Engineer: The site centres on a glutamate in a β-strand of the target, the large ribosomal subunit protein uL30. Our binder is a nanobody, numbered sequentially along its chain.

Target: MSETQAGTLRITLVRSTIGRPADQGRTVASLGLRKLHSSVERPDNPSIRGMVTKIRHLLEVEELPAVAQPKTKRGAKKTDGAVRSDA

Starting nanobody: QVQLVETGGGLVQAGGSLRLSCAASGSTSSIRRYGWFRQAPGKEREFVATISWSGYMTYYADSVKGRFTISRDNGKNMVYLQMHSLKPEDTAIYYCAADSSYVIGPYGEYAYWGQGTQVTVSS

The two are predicted to dock like this:
Amino acid sequence: MSETQAGTLRITLVRSTIGRPADQGRTVASLGLRKLHSSVERPDNPSIRGMVTKIRHLLEVEELPAVAQPKTKRGAKKTDGAVRSDA
Amino acid sequence: QVQLVETGGGLVQAGGSLRLSCAASGSTSSIRRYGWFRQAPGKEREFVATISWSGYMTYYADSVKGRFTISRDNGKNMVYLQMHSLKPEDTAIYYCAADSSYVIGPYGEYAYWGQGTQVTVSS
């Protein structure tokens, strides 16, 4: 069970990438979606929103609420949206 | 345009059950989610439940979790709200809503709304 973060999107792939332009399949893969009807949780930021918007016809998305919990862990950084990941 | 018509409202005793239906017609191929909302007299309309058109995602208000179930029939333009363990505070006009958003949940504005159906839960 992942720790709740401020602004999380639960993203589900609901249509196949088969027969669609290859860049759509790459965007699906970049979100971490591997199979039809699978889901991932990603931070809700402009970079993720941009990818989601590009392929929104393939997706269904749940906005997990920004948890109104007093999160005071000082080591947590906003690292989402960095394109320097090994993927 | 999308038209939504709710049915199934009525008077029921506390602890009872009721099933609401919503029939969608018109340009329904653009619908990506359905929702149920309710409004008690003198209060703001509040979110109850939502379901994606695929049926893979549902989301419920905390006040109804475990008591209400949203569902839809694939191949039909019907959405249902099954209500169990009804309480007097569930008394409200219940509205079906829909739009083209692929984003499920209480956030955002739904584009299409029904006229509502009255649910009254007596003690």

Analyst: That glutamate is target Glu60, hydrogen-bonded by the binder's Ser52 and Ser54 in CDR2. Binder Tyr102 and Ile104 in CDR3 pair with the backbone of its neighbour, Val61. However plausible they look, all structures and binding effects here are computed, not measured.

Engineer: What about Met57Ile/Pro106Ser? Binder Met57 in CDR2 lies against target Arg10, Glu60, Val61 and Glu62, while Pro106 in CDR3 has no lasting contact.

Analyst: This candidate ranks far higher and becomes the running best. The binder repositions, with Ile57 touching only Glu62 and Ser106 still free. Contacts don't explain the gain, and neither mutation can take sole credit.

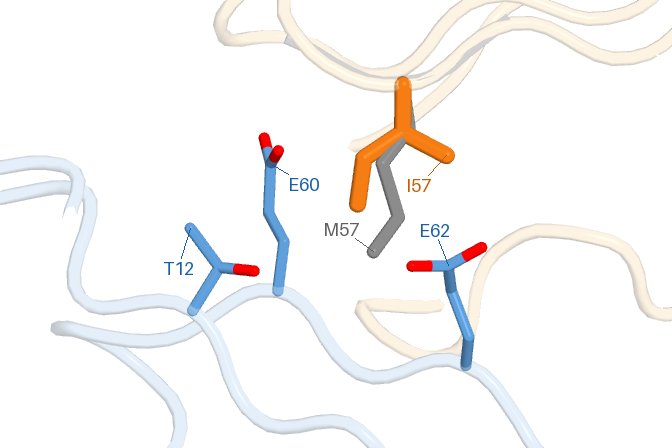
Met57Ile near target Thr12, Glu60 and Glu62, the old binder overlaid on the new pose, with the old side chain gray, the new orange and the target blue. These views use one predicted model apiece and draw its polar contacts as dashes; a bond that most other predictions lack is treated as absent in the text.

Engineer: And Ser52Arg/Tyr102His? Ser52 bonds to target Glu60, and Tyr102 rests against target Val52, Arg56 and Val61.

Analyst: It ranks far lower, with no reliable placement on the target. Arginine could complement Glu60's charge but may be too long here, and histidine offers less hydrophobic surface than tyrosine.

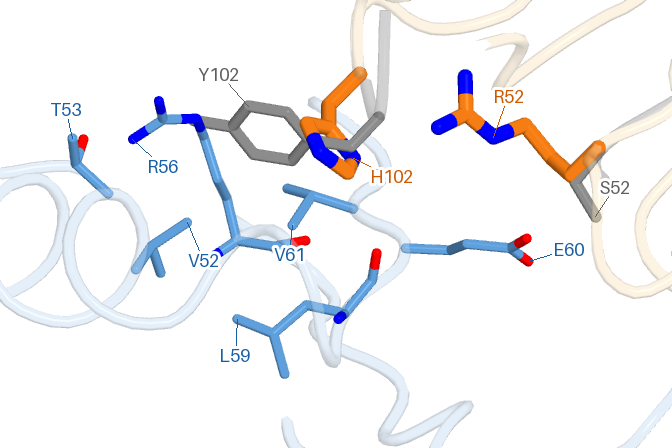
Ser52Arg/Tyr102His overlaid on the earlier pose, near target Val52, Arg56, Glu60 and Val61.

Engineer: How does Ile57Tyr/Gly108Phe fare? Ile57 touches target Glu62, and Gly108 in CDR3 has no regular partner.

Analyst: Far lower than the running best. Tyr57 hydrogen-bonds to target Thr12 and meets Glu60 and Glu62, while Phe108 finds nothing. But the binder moves, Ser52 loses its packing against Glu60, and binder Tyr56 leaves target His37. The new contacts may come at the neighbours' expense.

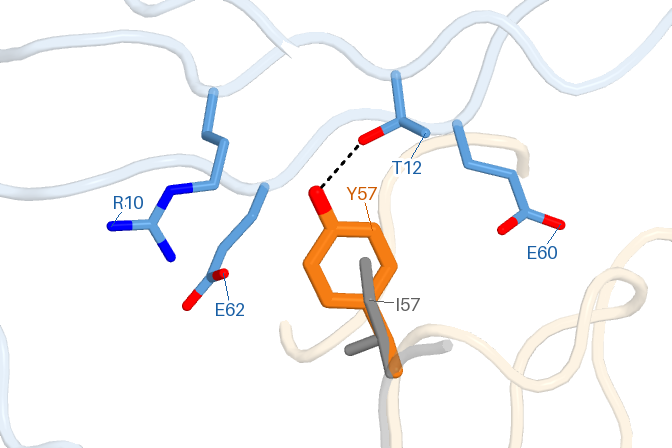
Ile57Tyr near target Thr12, Glu60 and Glu62, with the old binder overlaid on the new pose.

Engineer: Consider Trp53Tyr/Gly55Arg/Ile104Tyr. In CDR2, Trp53 touches target Arg15 and bonds through its backbone to Glu60, while Gly55 has no stable contact. Ile104 pairs with target Val61.

Analyst: The ranking falls steeply, and the binding mode is uncertain. Losing glycine could strain CDR2, or a ring at 104 could disturb the backbone pairing.

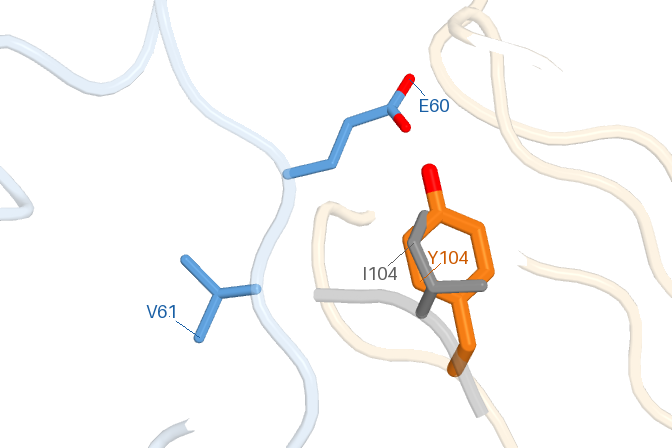
Ile104Tyr overlaid on the earlier pose, beside target Glu60 and Val61.

Engineer: What of Arg32Leu/Ile104Thr? Arg32 in CDR1 hydrogen-bonds to the backbone of target Arg56 and Leu59, and Ile104 to that of Val61.

Analyst: That pair ranks far lower and yields no dependable complex. Leucine's side chain cannot donate hydrogen bonds, a plausible cause, though threonine may contribute.

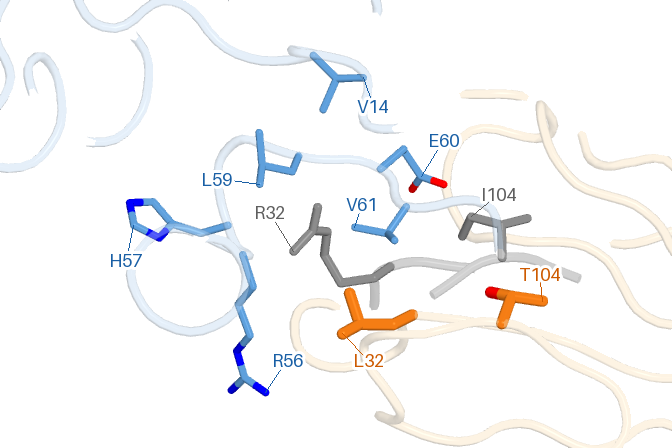
Arg32Leu/Ile104Thr near target Arg56, Leu59 and Val61.

Engineer: Take Tyr56Phe/Ile104Tyr. Binder Tyr56 in CDR2 lies against target His37 and hydrogen-bonds to it, and Ile104 pairs with Val61.

Analyst: It lands far lower, without a trustworthy pose. Phenylalanine lacks the bonding hydroxyl, but Tyr104 now appears in two poor candidates, so its bulk is also suspect.

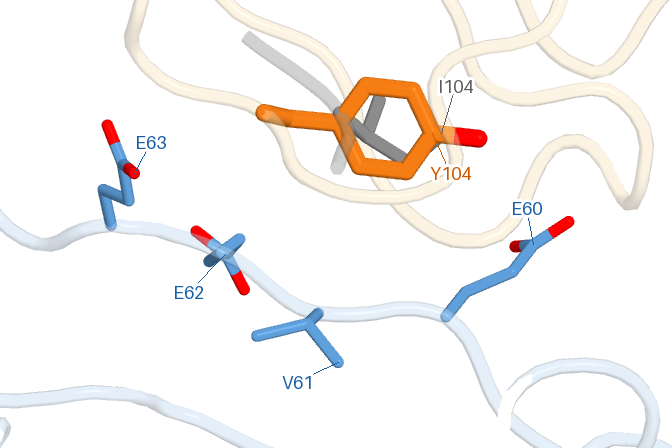
Ile104Tyr beside target Glu60, Val61, Glu62 and Glu63.

Engineer: And Tyr56Gly/Ile57Val/Val103Ala? These binder residues touch target His37, Glu62 and Glu63, respectively.

Analyst: The trio ranks far lower, and where it sits is unclear. Every side chain shrinks, probably removing too much contact surface at once.

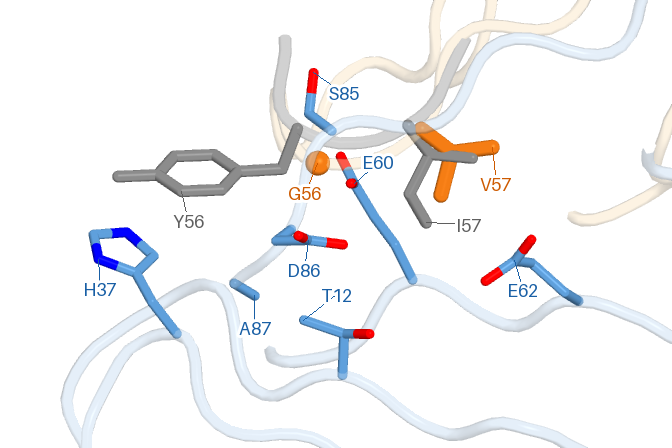
Tyr56Gly/Ile57Val overlaid on the earlier pose, near target Thr12, His37 and Glu62.

Engineer: What does Val103Tyr do alone? Val103 in CDR3 touches only target Glu63.

Analyst: It ranks higher and is the new running best. Tyr103 reaches target Arg49 and Val61 as well as Glu63, although the binder adjusts and Tyr102 stops packing against Val61. The ring likely covers surface that valine cannot reach, including the nonpolar stems of the charged residues.

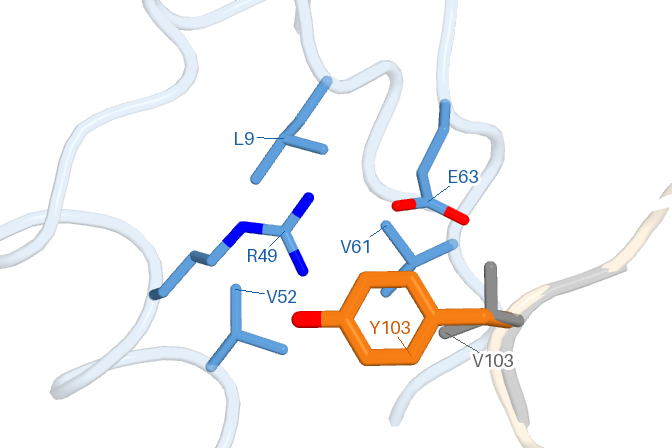
Val103Tyr among target Leu9, Arg49, Val52, Val61 and Glu63.

Engineer: How about Tyr56Met/Tyr103Phe/Gly108Leu? Tyr56 bonds to target His37, Tyr103 covers Arg49, Val61 and Glu63, and Gly108 is free.

Analyst: Ranking higher, this takes over as the running best. In an adjusted pose, Met56 lies against target Thr12 and His37, Phe103 adds Asp86, and binder Tyr102 regains Val61. Leu108 has no persistent contact. Broader packing may explain the gain, though no mutation is isolated, and the hydrogen bond to His37 appears dispensable.

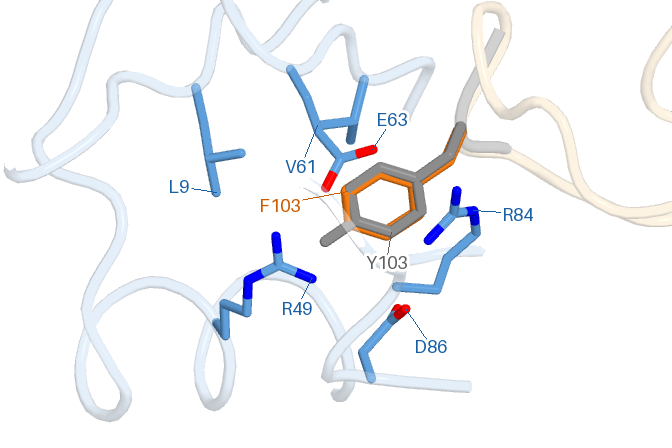
Tyr103Phe near target Arg49, Val61, Glu63 and Asp86, with the old binder overlaid on the new pose.

Engineer: Now Ser52Trp/Phe103Tyr/Tyr107Phe. Ser52 bonds to target Glu60, Phe103 spans Arg49, Val61, Glu63 and Asp86, and Tyr107 in CDR3 only grazes Val67, Lys71, Ala82 and Arg84.

Analyst: It ranks far lower, with no convincing docked arrangement. Tyrosine has already been accommodated at 103, so the likelier cause is tryptophan crowding serine's small space beside Glu60.

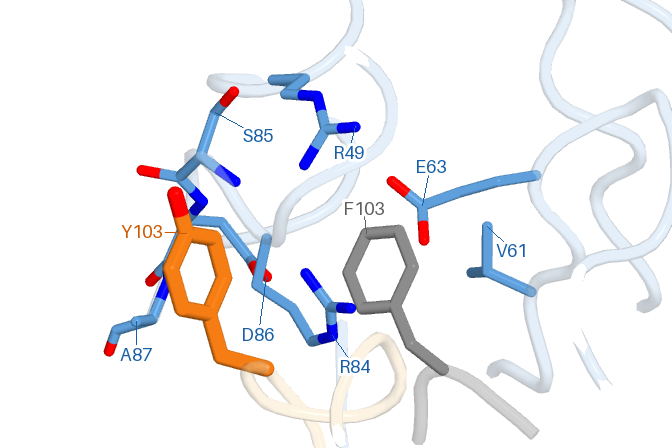
Phe103Tyr overlaid on the earlier pose, near target Arg49, Val61, Glu63 and Asp86.

Engineer: What about Phe103Tyr/Gly105Arg? Phe103 has those same partners, and Gly105 in CDR3 brushes target Val67 and Ala68.

Analyst: The result ranks far lower. Tyr103 keeps Arg49, Val61 and Glu63 but not Asp86, and Arg105 leans on Glu63. The binder shifts, and Ile104 loses a contact with target Glu60. The loop may need glycine's flexibility, though the added hydroxyl could also cost something.

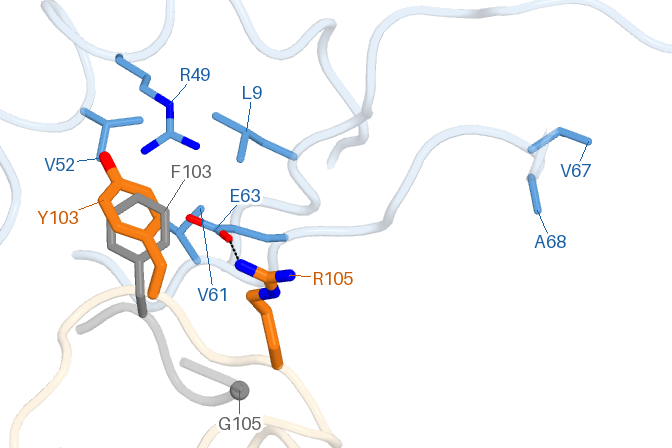
Phe103Tyr/Gly105Arg near target Arg49, Val61, Glu63, Val67 and Ala68.

Engineer: And Tyr102Ser? Tyr102 rests against target Val52, Arg56 and Val61, and pairs with the backbone of Val61.

Analyst: This one mutation sends the ranking far lower. Ser102 keeps the pairing and bonds to the backbone of target Arg56, and Phe103 picks up target Val52. Yet the ring's packing is gone, and binder Arg32 loses its bonds to Arg56 and Leu59. The ring probably both covers this patch and holds the binder where Arg32 can reach.

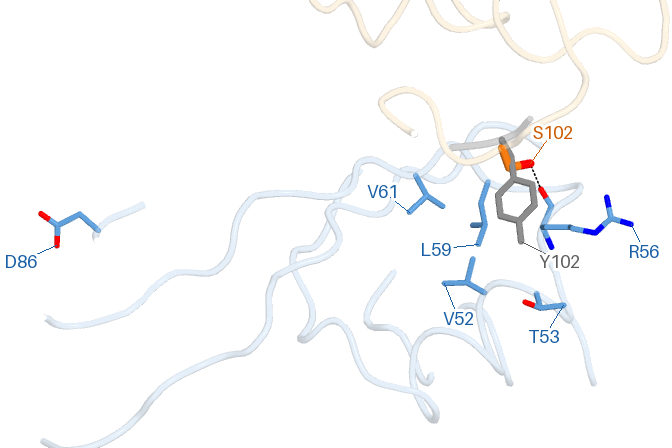
Tyr102Ser near target Val52, Arg56, Leu59 and Val61.

Engineer: What happens with Arg32Glu? Arg32 bonds to the backbone of target Arg56 and Leu59.

Analyst: It ranks far lower. The binder moves, and Glu32 holds no lasting contact. Arginine presumably donates hydrogen bonds to carbonyl oxygens where the target's helix ends, which a carboxylate cannot do.

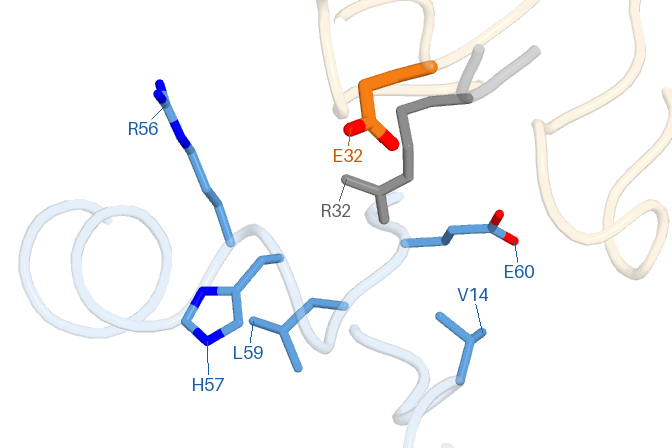
Arg32Glu near target Arg56, His57, Leu59 and Glu60.

Engineer: And Arg32Gly, at the position making those same backbone bonds?

Analyst: Also far lower, this time with no credible pose. Glycine adds neither charge nor bulk, suggesting that losing arginine is itself the problem, as with leucine and glutamate.

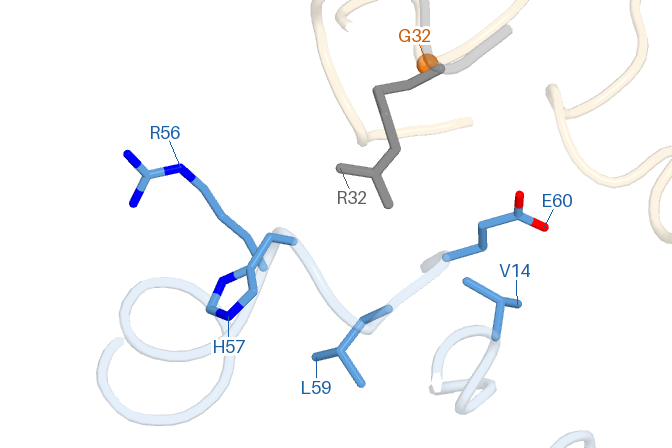
Arg32Gly overlaid on the earlier pose, near target Arg56, His57 and Leu59.

Engineer: How does Tyr59Leu/Tyr102Asp do? Binder Tyr59 in CDR2 bonds to target Glu62 and touches Ala66, while Tyr102 covers Val52, Arg56 and Val61.

Analyst: It drops far lower, and its placement is unresolved. Leucine cannot keep the Glu62 bond, and aspartate would put a charge against the target's valines. Given the serine result, losing the ring at 102 may be enough.

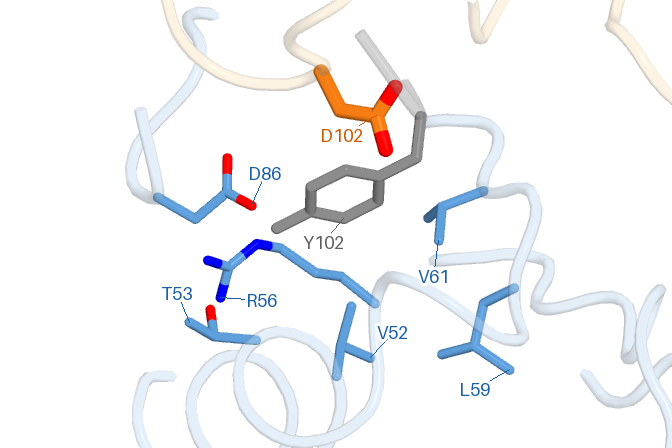
Tyr102Asp overlaid on the earlier pose, near target Val52, Arg56 and Val61.

Engineer: Consider Ser52Lys/Tyr102Gly/Phe103Tyr. Ser52 bonds to target Glu60, and the two rings cover neighbouring patches around Val61.

Analyst: This candidate ranks far lower and has no well-defined pose. Glycine removes the ring at 102, and lysine may crowd position 52, as arginine and tryptophan might, although none of those is tested alone.

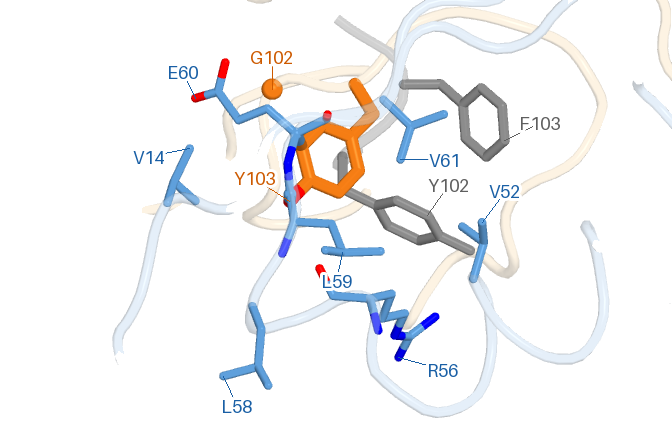
Tyr102Gly/Phe103Tyr near target Val52, Arg56, Glu60 and Val61.

Engineer: What of Ser54Asp/Tyr59Trp/Phe103Lys? Ser54 touches target Val14 and bonds to Glu60 through both backbone and side chain. Tyr59 bonds to Glu62, and Phe103 spans Arg49, Val61, Glu63 and Asp86.

Analyst: Together they rank far lower, leaving the complex uncertain. Aspartate would likely repel Glu60, tryptophan lacks tyrosine's hydroxyl, and lysine gives up the flat ring. Any could be responsible.

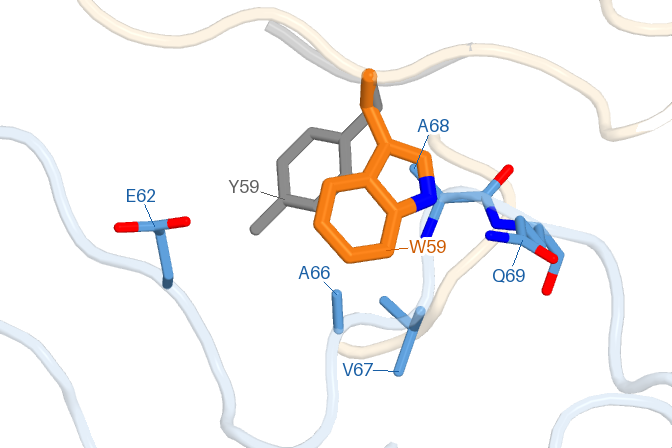
Tyr59Trp overlaid on the earlier pose, near target Glu62, Ala66 and Val67.

Engineer: And Trp53Ile? Trp53 lies against target Val14 and Arg15, with a backbone bond to Glu60.

Analyst: It ranks about level, so the running best stays. The binder shifts, and Ile53 merely skims Glu60. Tryptophan's contacts seem replaceable, though the new contacts don't show what compensates.

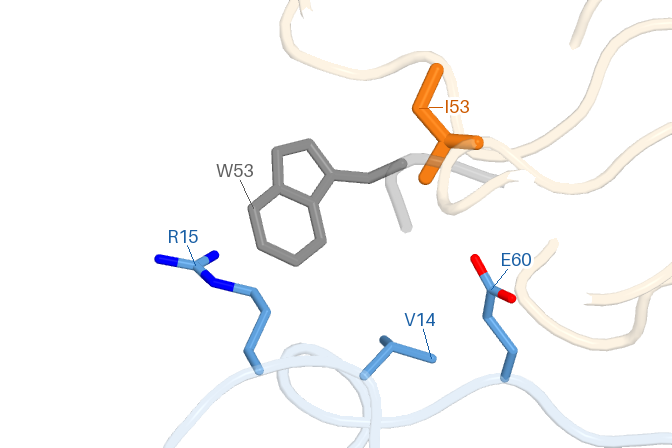
Trp53Ile near target Val14, Arg15 and Glu60.

Engineer: Which design is best overall?

Analyst: The one carrying Tyr56Met/Met57Ile/Val103Phe/Pro106Ser/Gly108Leu. It ranks far higher than the start, with a confidently predicted interface.

Final nanobody: QVQLVETGGGLVQAGGSLRLSCAASGSTSSIRRYGWFRQAPGKEREFVATISWSGMITYYADSVKGRFTISRDNGKNMVYLQMHSLKPEDTAIYYCAADSSYFIGSYLEYAYWGQGTQVTVSS

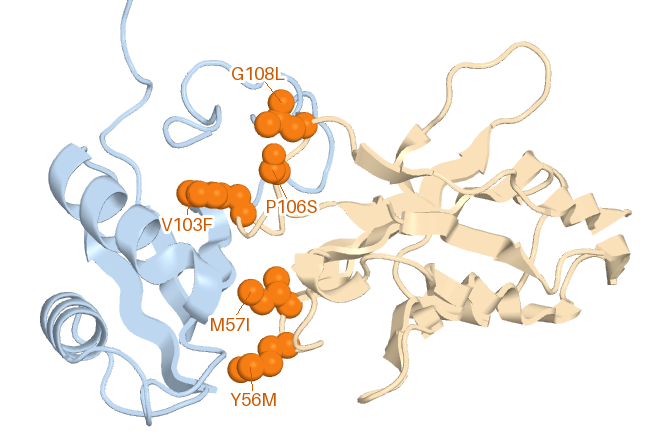
The final complex, with the target pale blue, the binder pale orange and the side chains that differ from the start as orange spheres.

Engineer: So what does this target want from a binder?

Analyst: The predictions favor gripping its Glu60 to Glu63 strand with CDR2 and CDR3. Single mutations give the clearest evidence: arginine at binder position 32 for the backbone of target Arg56 and Leu59, tyrosine at 102 over target Val52 and Arg56, and an aromatic ring at 103 across Arg49, Val61 and Glu63.

Combined mutations give weaker support for small serines at 52 and 54 bonding to Glu60, Met56 against His37, Ile57 and Tyr59 against Glu62, Ile104 pairing with Val61, and glycine at 105. Position 53 tolerates isoleucine.

The predictions disfavor replacing Arg32 or shrinking Tyr102 and, less certainly, adding bulk at 52 or 104 or an acid at 54. Positive residues placed near the target's glutamates bring no predicted gain in these candidates, so fit and hydrogen-bond geometry seem to matter more than opposite charge.